Biochemist: The target is an excisionase-family DNA binding domain protein from Sphaerobacter.

Target sequence: MQSATLKPSKPVMAADDERASLEDIDRLLESRWTDRPALIGDDGTRIALPPSLFRVLREAVHALAEGAAVTIVPIDKELTTQQAANILNVSRPYLIRLLERGEIPYHTVGRHRRIRFGDVLAYRQKRYERRKEAIRRMIEASEESGDYT

Starting minibinder: QSFRALLAAAASGGSPREARRELRRAARRWLRREDPDDDDDDEEEELIRALLSFLYRSGLFSLRGPGSPEARAAFEALDLFLEPYLFQ

This is the structural model for those sequences.
Amino acid sequence: MQSATLKPSKPVMAADDERASLEDIDRLLESRWTDRPALIGDDGTRIALPPSLFRVLREAVHALAEGAAVTIVPIDKELTTQQAANILNVSRPYLIRLLERGEIPYHTVGRHRRIRFGDVLAYRQKRYERRKEAIRRMIEASEESGDYT
Amino acid sequence: QSFRALLAAAASGGSPREARRELRRAARRWLRREDPDDDDDDEEEELIRALLSFLYRSGLFSLRGPGSPEARAAFEALDLFLEPYLFQ
């Protein structure tokens, strides 16, 4: 029995010899369904797919059939302030400052702030892009000043 | 902590021209990253140290900000990288 440890999956990409099967499955999953699709086990046990799993399967198969790499990340996972700070590699007080400045969306459940995982990732990307732009400007300014006099 | 050690190291060292070279090297190394969530704190720390060293040795720390475009850009970058360390 596996404990529910949520790690980001490594990206998955289809092998060349899987393409025809994936295209067939993609077509099947995009057809109209009157019954719920099911998994069939080795012993013939049939388990109907929950709607949420069916949606994820359709999207993943479609992406794989088109040659994209796929990974699964639970965007709606809600984090504590400490968990969000750990992901951003900042102190918890600094994270709280970011929340109070409105730089990351959050909501409250009772006395506790909760931050969606996707919103933390969006802030991390924005911070990274801002830092890259500042560094590029610095290099450009250094090269222009160093050559002139 | 390691932040205090960064400040002490920035106060020692060579000429402004040497500090500029080290800053360019650290900056180009940092820019080669493609992954925003990488765990390479050593390259970020090196970049922060090089920024501090450049500004200190060039005599460009001031209350009003730097006069040259190069110094201004360096100070702006330093602010973006250093702010999380200052708010403990």
């Amino acid at each position: 029995m596996q404990s529910a440890t949520l790690k980001p999956s490594k990206p998955v990409m289809a092998a060349d010899d899987e393409r025809a099967s994936l295209e067939d499955i993609d077509r099947l999953l995009e057809s109209r369904w009157t019954d719920r699709p099911a998994l069939i086990g080795d012993d013939g046990t049939r388990i109907a797919l929950p709607p949420s799993l069916f949606r994820v399967l359709r999207e993943a198969v479609h992406a794989l059939a088109e040659g994209a790499a796929v990974t699964i990340v639970p965007i709606d996972k809600e984090l504590t302030t400490q968990q969000a700070a750990n992901i951003l590699n900042v102190s918890r007080p600094y994270l709280i400052r970011l929340l109070e400045r409105g730089e990351i969306p959050y909501h409250t459940v009772g006395r506790h702030r909760r931050i969606r995982f996707g919103d933390v990732l969006a802030y991390r990307q924005k911070r990274y892009e801002r830092r890259k732009e500042a560094i590029r400007r610095m290099i450009e300014a250094s090269e222009e000043s160093g050559d002139y006099t | 902590q390691s932040f205090r050690a960064l400040l002490a190291a920035a106060a020692s060292g060579g000429s402004p021209r040497e500090a500029r070279r080290e800053l360019r090297r650290a900056a180009r190394r940092w820019l080669r990253r493609e992954d925003p969530d990488d765990d390479d704190d050593d390259e970020e720390e090196e970049l922060i140290r090089a920024l501090l060293s450049f500004l200190y040795r060039s005599g460009l720390f001031s209350l009003r900000g730097p006069g040259s475009p190069e110094a201004r850009a360096a100070f702006e970058a330093l602010d973006l990288f250093l702010e999380p360390y200052l708010f403990q």

Every structure and binding effect here is a model's prediction and should not be taken as an experimental finding.

I'm curious whether R20H/R28L/P36M/P84W leaves the target bound more firmly than the starting design, our baseline, does.

Structural biologist: No, less firmly, the model predicts. In the binder's fourth helix, Pro84 nestles against the target's Val90 and Tyr94, whereas tryptophan, perhaps too bulky, only grazes nearby residues. Leu28 also forfeits arginine's salt bridge to the target's Glu143. New contacts from His20 and Met36 apparently don't compensate.

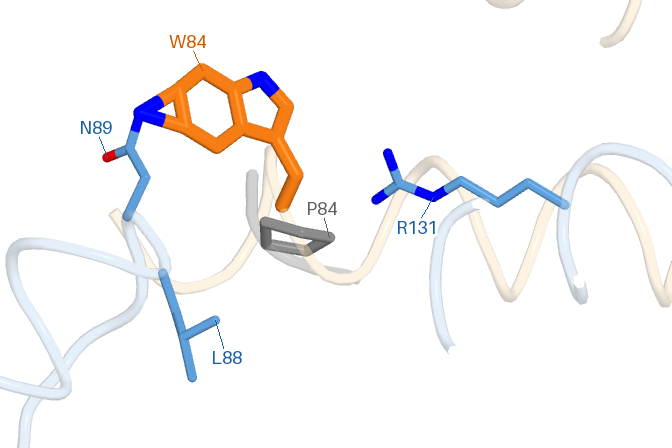
P84W near the target's Leu88, Asn89 and Arg131, with the old binder laid onto the new pose, the old side chain gray, the new orange and target residues blue. Throughout, dashed lines are the polar contacts of just the one model drawn; some don't hold up in repeat predictions, and the text doesn't count them.

Biochemist: How does D35G/D41E/L55S/L63G change affinity?

Structural biologist: It probably raises it, making this the new baseline. Asp35, in a binder loop, only brushes the target's Tyr128, while glycine hydrogen-bonds to it through the backbone. Glycine's flexibility may help the loop settle. The other three new residues make no lasting target contact, though they could still contribute.

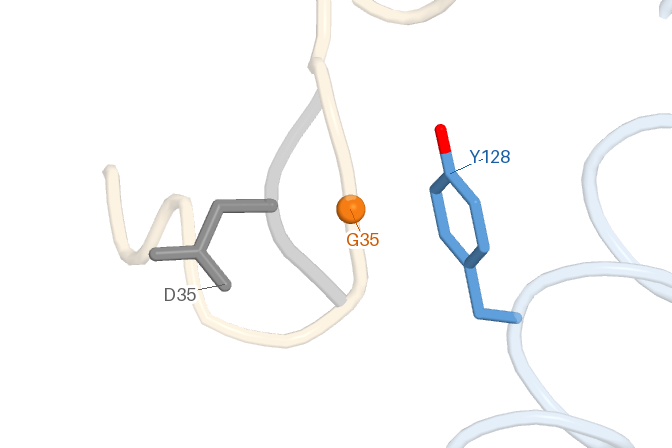
D35G beside the target's Tyr128.

Biochemist: Does R20D/L23G/E34D/E83D retain less affinity than the baseline?

Structural biologist: Yes, far less is predicted. Gly23 gives up most of leucine's contact with the target's Met138 and may loosen the binder's second helix. The shorter Asp83 keeps its hold on the target's Tyr94 but switches salt bridges from Arg101 to Arg97. Asp20 gains a hydrogen bond to the target's Ser142, while the binder's Arg24 and Glu70 lose theirs.

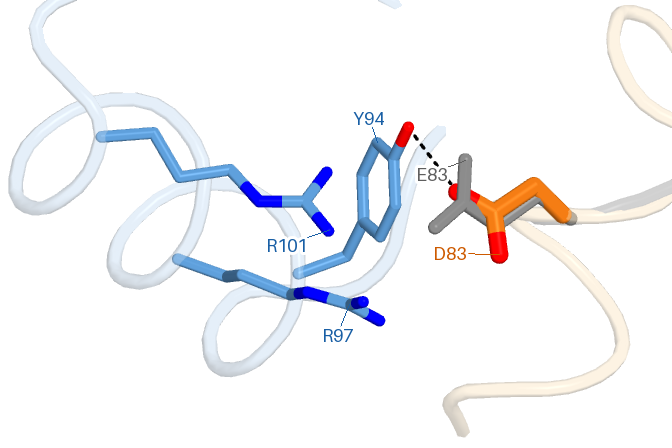
E83D with the target's Tyr94, Arg97 and Arg101.

Biochemist: Rate P36H/L51F/A74P/F81W: helps, hurts, or neutral?

Structural biologist: It hurts predicted binding badly, and no reliable complex emerges. In the baseline, the binder's Leu51 and Ala74 touch the target's Met138, Phe81 rests on Arg131 and Ile135, and Pro36 lies against Arg124, Gln125 and Tyr128. Larger rings may crowd these sites, and proline could disrupt the fourth helix.

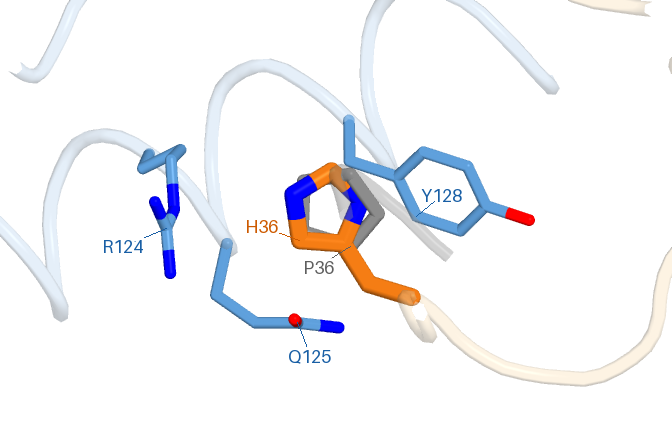
P36H with the target's Arg124, Gln125 and Tyr128.

Biochemist: Is L23A/W30F/G35D/P36D a stronger binder than the baseline?

Structural biologist: No, it is predicted to be weaker. Phe30 preserves tryptophan's contacts with the target's Tyr128, Arg131, Lys132 and Ile135, though with a smaller ring. Asp36 keeps only Tyr128 of proline's partners, and Ala23 scarcely reaches Met138. Asp35 still makes the backbone hydrogen bond, so that bond doesn't strictly need glycine.

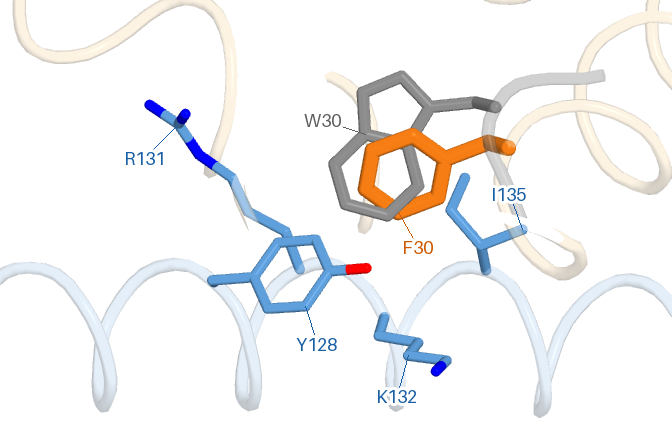
W30F against the target's Tyr128, Arg131, Lys132 and Ile135.

Biochemist: I'd like your view on whether R20T/D37W/E70N/L80T binds more firmly than the baseline.

Structural biologist: No, much less firmly in the model, which finds no dependable pose. Trp37 cannot replace aspartate's salt bridge to the target's Arg124. Asn70 may be too short to match glutamate's hydrogen bond to Ser142, and Thr80 offers less surface than leucine lays against Arg130 and Arg131. Any of these could matter.

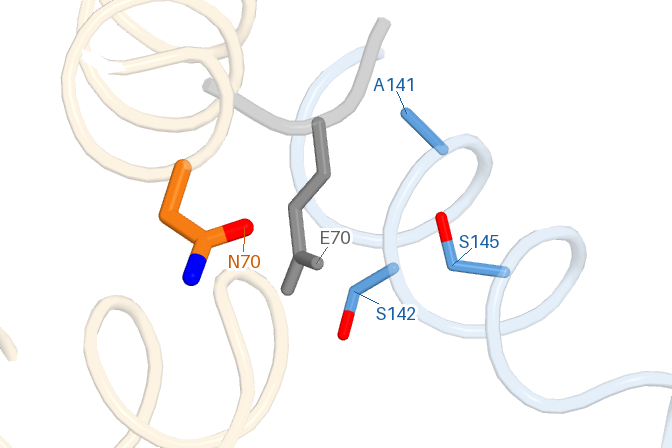
E70N near the target's Ala141, Ser142 and Ser145, with the variant laid onto the earlier design's pose.

Biochemist: What does R20A/E34R/P36D/E83D do to affinity?

Structural biologist: It probably lowers it sharply. Asp36 loses proline's contacts, and the neighboring Asp37 loses its salt bridge to the target's Arg124. Asp83 still touches the target's Tyr94 but now pairs with neither Arg97 nor Arg101. Across both Asp83 variants, glutamate's extra length seems necessary for reaching Arg101.

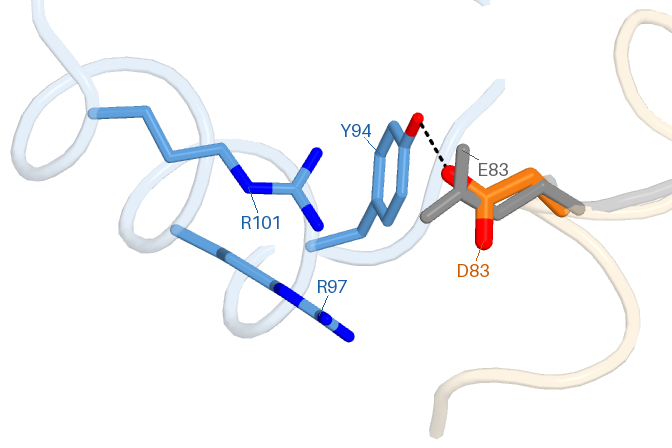
E83D alongside the target's Tyr94, Arg97 and Arg101.

Biochemist: Does P36L/E44K/A74G/F81I keep less affinity than the baseline?

Structural biologist: Yes, much less is expected, and the binder can't be placed with confidence. Glu44, in its third helix, pairs with the target's Arg131, which lysine would tend to repel. Gly74 removes the methyl group touching Met138, Ile81 loses an aromatic face, and Leu36 removes the loop's proline constraint.

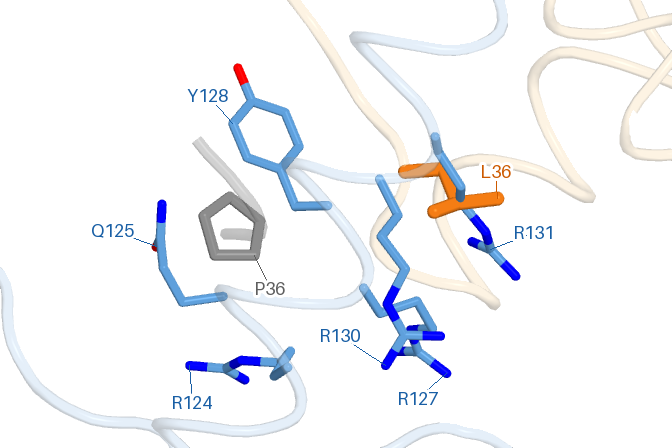
P36L near the target's Arg124, Gln125 and Tyr128, with the variant laid onto the earlier design's pose.

Biochemist: Does L23A/E45V/Y56M/D79Q help, hurt, or neither?

Structural biologist: It helps predicted binding and becomes the baseline. Ala23 has less contact than leucine with the target's Met138, and the other mutated positions stay clear of the target. However, the binder's Ala27 gains contact with Ile135, Arg28 with Ile139, and Arg17 with the Thr149 backbone. The second helix may sit better, but L23A also appears in a losing round, so I can't credit it alone.

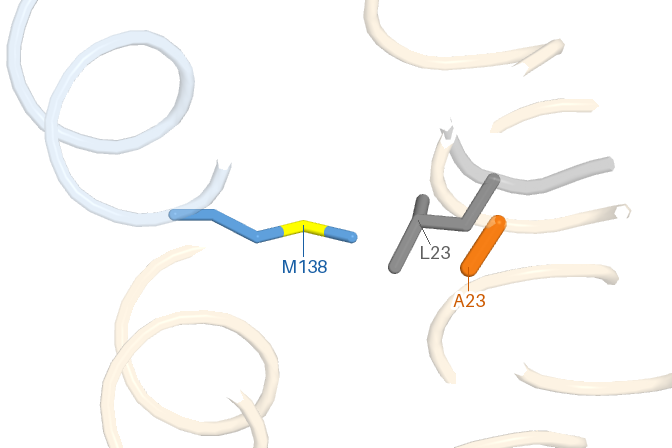
L23A beside the target's Met138.

Biochemist: Is E34W/P36E/E44V/A73D stronger than that baseline?

Structural biologist: No, far weaker by prediction. Val44 abandons the salt bridge to the target's Arg131. Glu36 trades proline's packing for a bridge to Arg124, while the binder's Asp37 loses its own. Asp73 reaches the target's Arg137 but puts a charge against hydrophobic Met138, where alanine seems better suited.

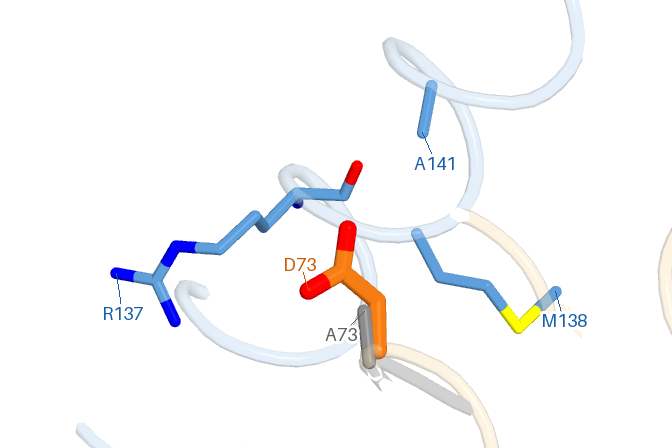
A73D with the target's Arg137, Met138 and Ala141.

Biochemist: I wonder whether R24K/E34N/L51F/A73V holds the target more firmly.

Structural biologist: No, the predicted hold is much looser. Lys24 loses arginine's hydrogen bond to the target's Ser142. Phe51 and Val73 both still touch Met138, and they add Ile135 and Arg137 respectively, but the binder shifts position. Their extra bulk may push it out of register.

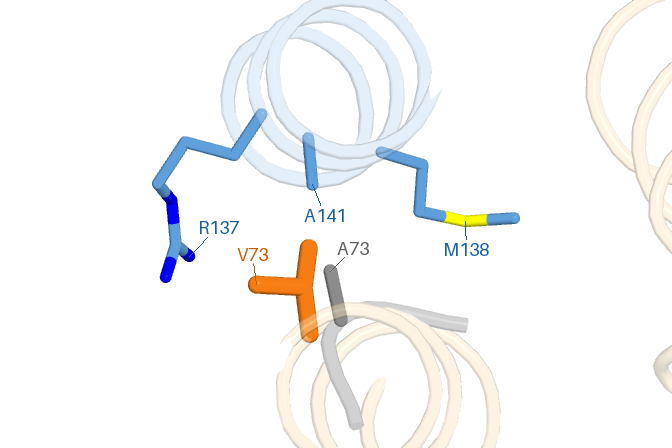
A73V with the target's Arg137, Met138 and Ala141.

Biochemist: How is affinity affected by R24D/E34Q/F81Q/E83V?

Structural biologist: It probably falls steeply, and no convincing pose remains. Gln81 puts a polar group where phenylalanine covers the target's Ile135. Val83 can reproduce neither glutamate's hydrogen bond to Tyr94 nor its salt bridge to Arg101. Asp24 also reverses a charge near the target's acidic tail.

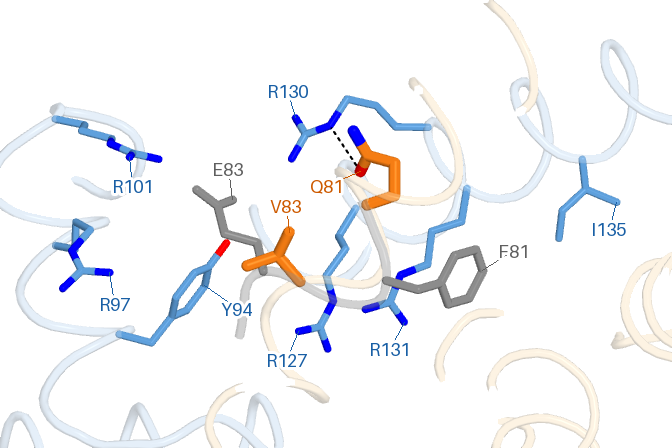
F81Q and E83V with the target's Tyr94, Arg101, Arg131 and Ile135.

Biochemist: Does A23L/G35D/V45E/Q79D retain less affinity than the baseline?

Structural biologist: Yes, less is predicted. All four mutations restore starting residues. Leu23 regains the target's Met138, but the binder's Ala27 and Arg28 lose Ile135 and Ile139, and this time Asp35 misses the backbone bond to Tyr128. Restoring one hydrophobic contact need not improve the overall fit.

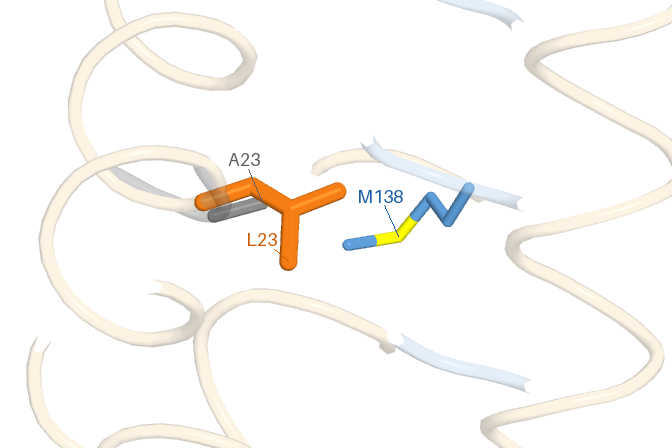
A23L beside the target's Met138.

Biochemist: How would you rate E44R/A73R/E83L/F87H?

Structural biologist: It hurts, according to the model. Arg44 loses the salt bridge to the target's Arg131, Leu83 loses the one to Arg101, and Arg73 brings positive charge close to Arg137. His87 keeps phenylalanine's packing against Tyr94 and Arg97, and hydrogen-bonds to the latter. The added positive charge likely suits this arginine-rich surface poorly.

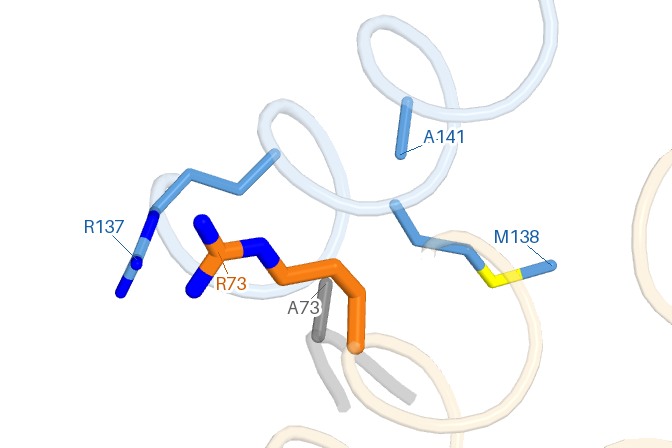
A73R near the target's Arg137, Met138 and Ala141.

Biochemist: Is Q1M/P16L/L31A/L60V a stronger binder than the baseline?

Structural biologist: Yes, it is predicted to be stronger, and it becomes the baseline. Leu31 lies against the target's Ile135 and Arg136, whereas alanine only skims Ile135 and Ile139. The binder's Arg24 gains a salt bridge to Asp147. The other mutations lie off the interface, although Leu16 might steady the second helix. The contacts don't reveal which is responsible.

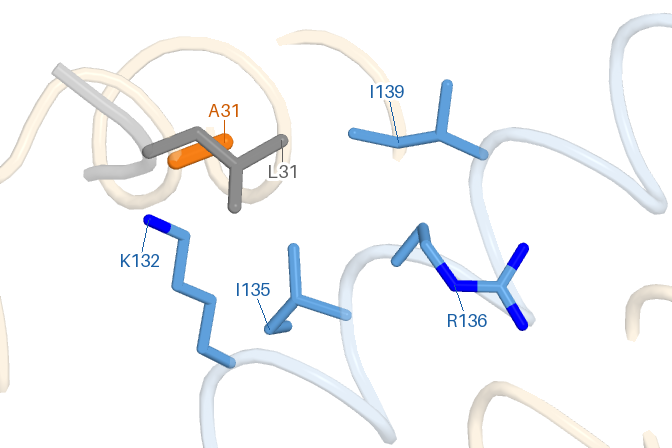
L31A with the target's Lys132, Ile135, Arg136 and Ile139.

Biochemist: Could you tell me whether A27S/P69A/F81S/P84F binds more firmly?

Structural biologist: No, far less firmly in the prediction. Ser81 hydrogen-bonds to the target's Arg131 but gives up phenylalanine's packing there and on Ile135. Phe84 keeps Val90 yet loses Tyr94, and Ser27 exchanges Ile135 and Met138 for Ile139. The new hydrogen bond seems a poor substitute for hydrophobic coverage.

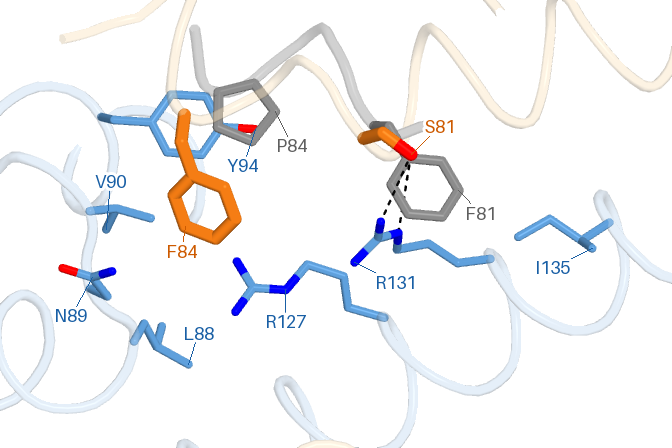
P84F and F81S with the target's Val90, Tyr94, Arg131 and Ile135.

Biochemist: How does A31Y/L51M/P69V/P84V change affinity?

Structural biologist: It probably lowers it greatly, leaving no trustworthy pose. Tyr31 may be too large beside the target's Ile135 and Ile139. Met51 alters the side chain meeting Met138, and Val84 replaces the ring that fits against Val90 and Tyr94. Without a pose, these remain guesses.

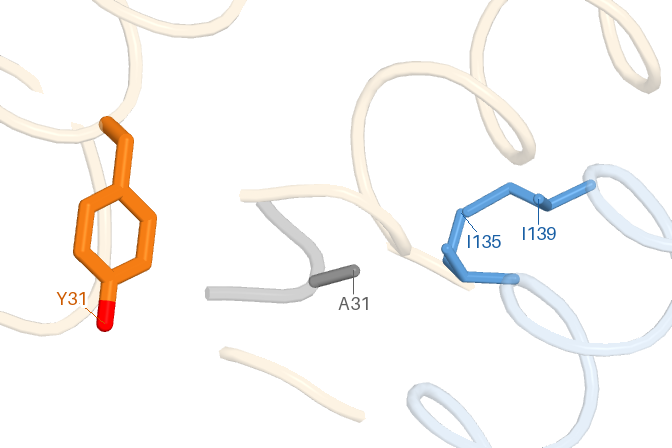
A31Y near the target's Ile135 and Ile139, with the variant laid onto the earlier design's pose.

Biochemist: Which design comes out best overall?

Structural biologist: The one combining D35G/D41E/L55S/L63G, L23A/E45V/Y56M/D79Q and Q1M/P16L/L31A/L60V. It is predicted to bind far better than the start, with a confidently modelled interface.

Its sequence: MSFRALLAAAASGGSLREARREARRAARRWARREGPDDDDEDEEVELIRALLSFSMRSGVFSGRGPGSPEARAAFEALQLFLEPYLFQ

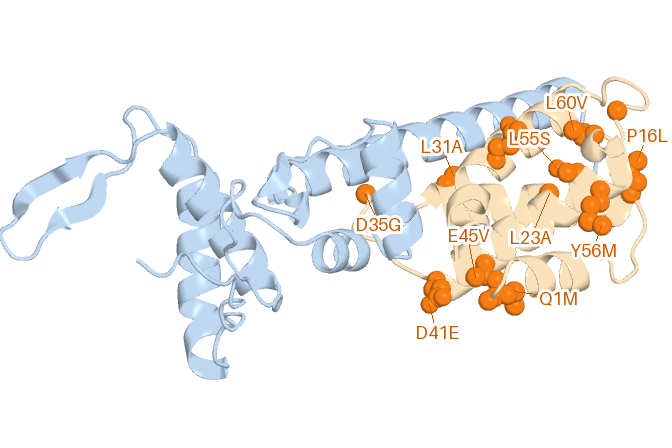
The whole final complex, with the target pale blue, the binder pale orange and side chains that differ from the start as orange spheres.

Biochemist: What does this target want from a binder?

Structural biologist: The predictions favor close hydrophobic coverage of the target's Ile135 and Met138. The binder supplies it with aromatic Trp30 and Phe81, aliphatic Leu47 and Leu51, and small alanines at 27, 73 and 74. Pro36 fits against the target's Tyr128, Leu80 against Arg130 and Arg131, and Pro84 and Phe87 against Tyr94.

Around that core, they favor complementary charges. The binder's Asp37, Glu44 and Glu83 meet the target's Arg124, Arg131 and Arg97/Arg101 respectively, while its Arg24 and Arg28 meet Asp147 and Glu143. Arg24 and Glu70 also hydrogen-bond to the target's Ser142. The best design has alanines at 23 and 31 and glycine at 35, though every mutation comes with others, so individual effects remain inferences.

The predictions argue against replacing Pro36, Phe81 or Pro84, enlarging Ala73, or removing the acids that face the target's arginines.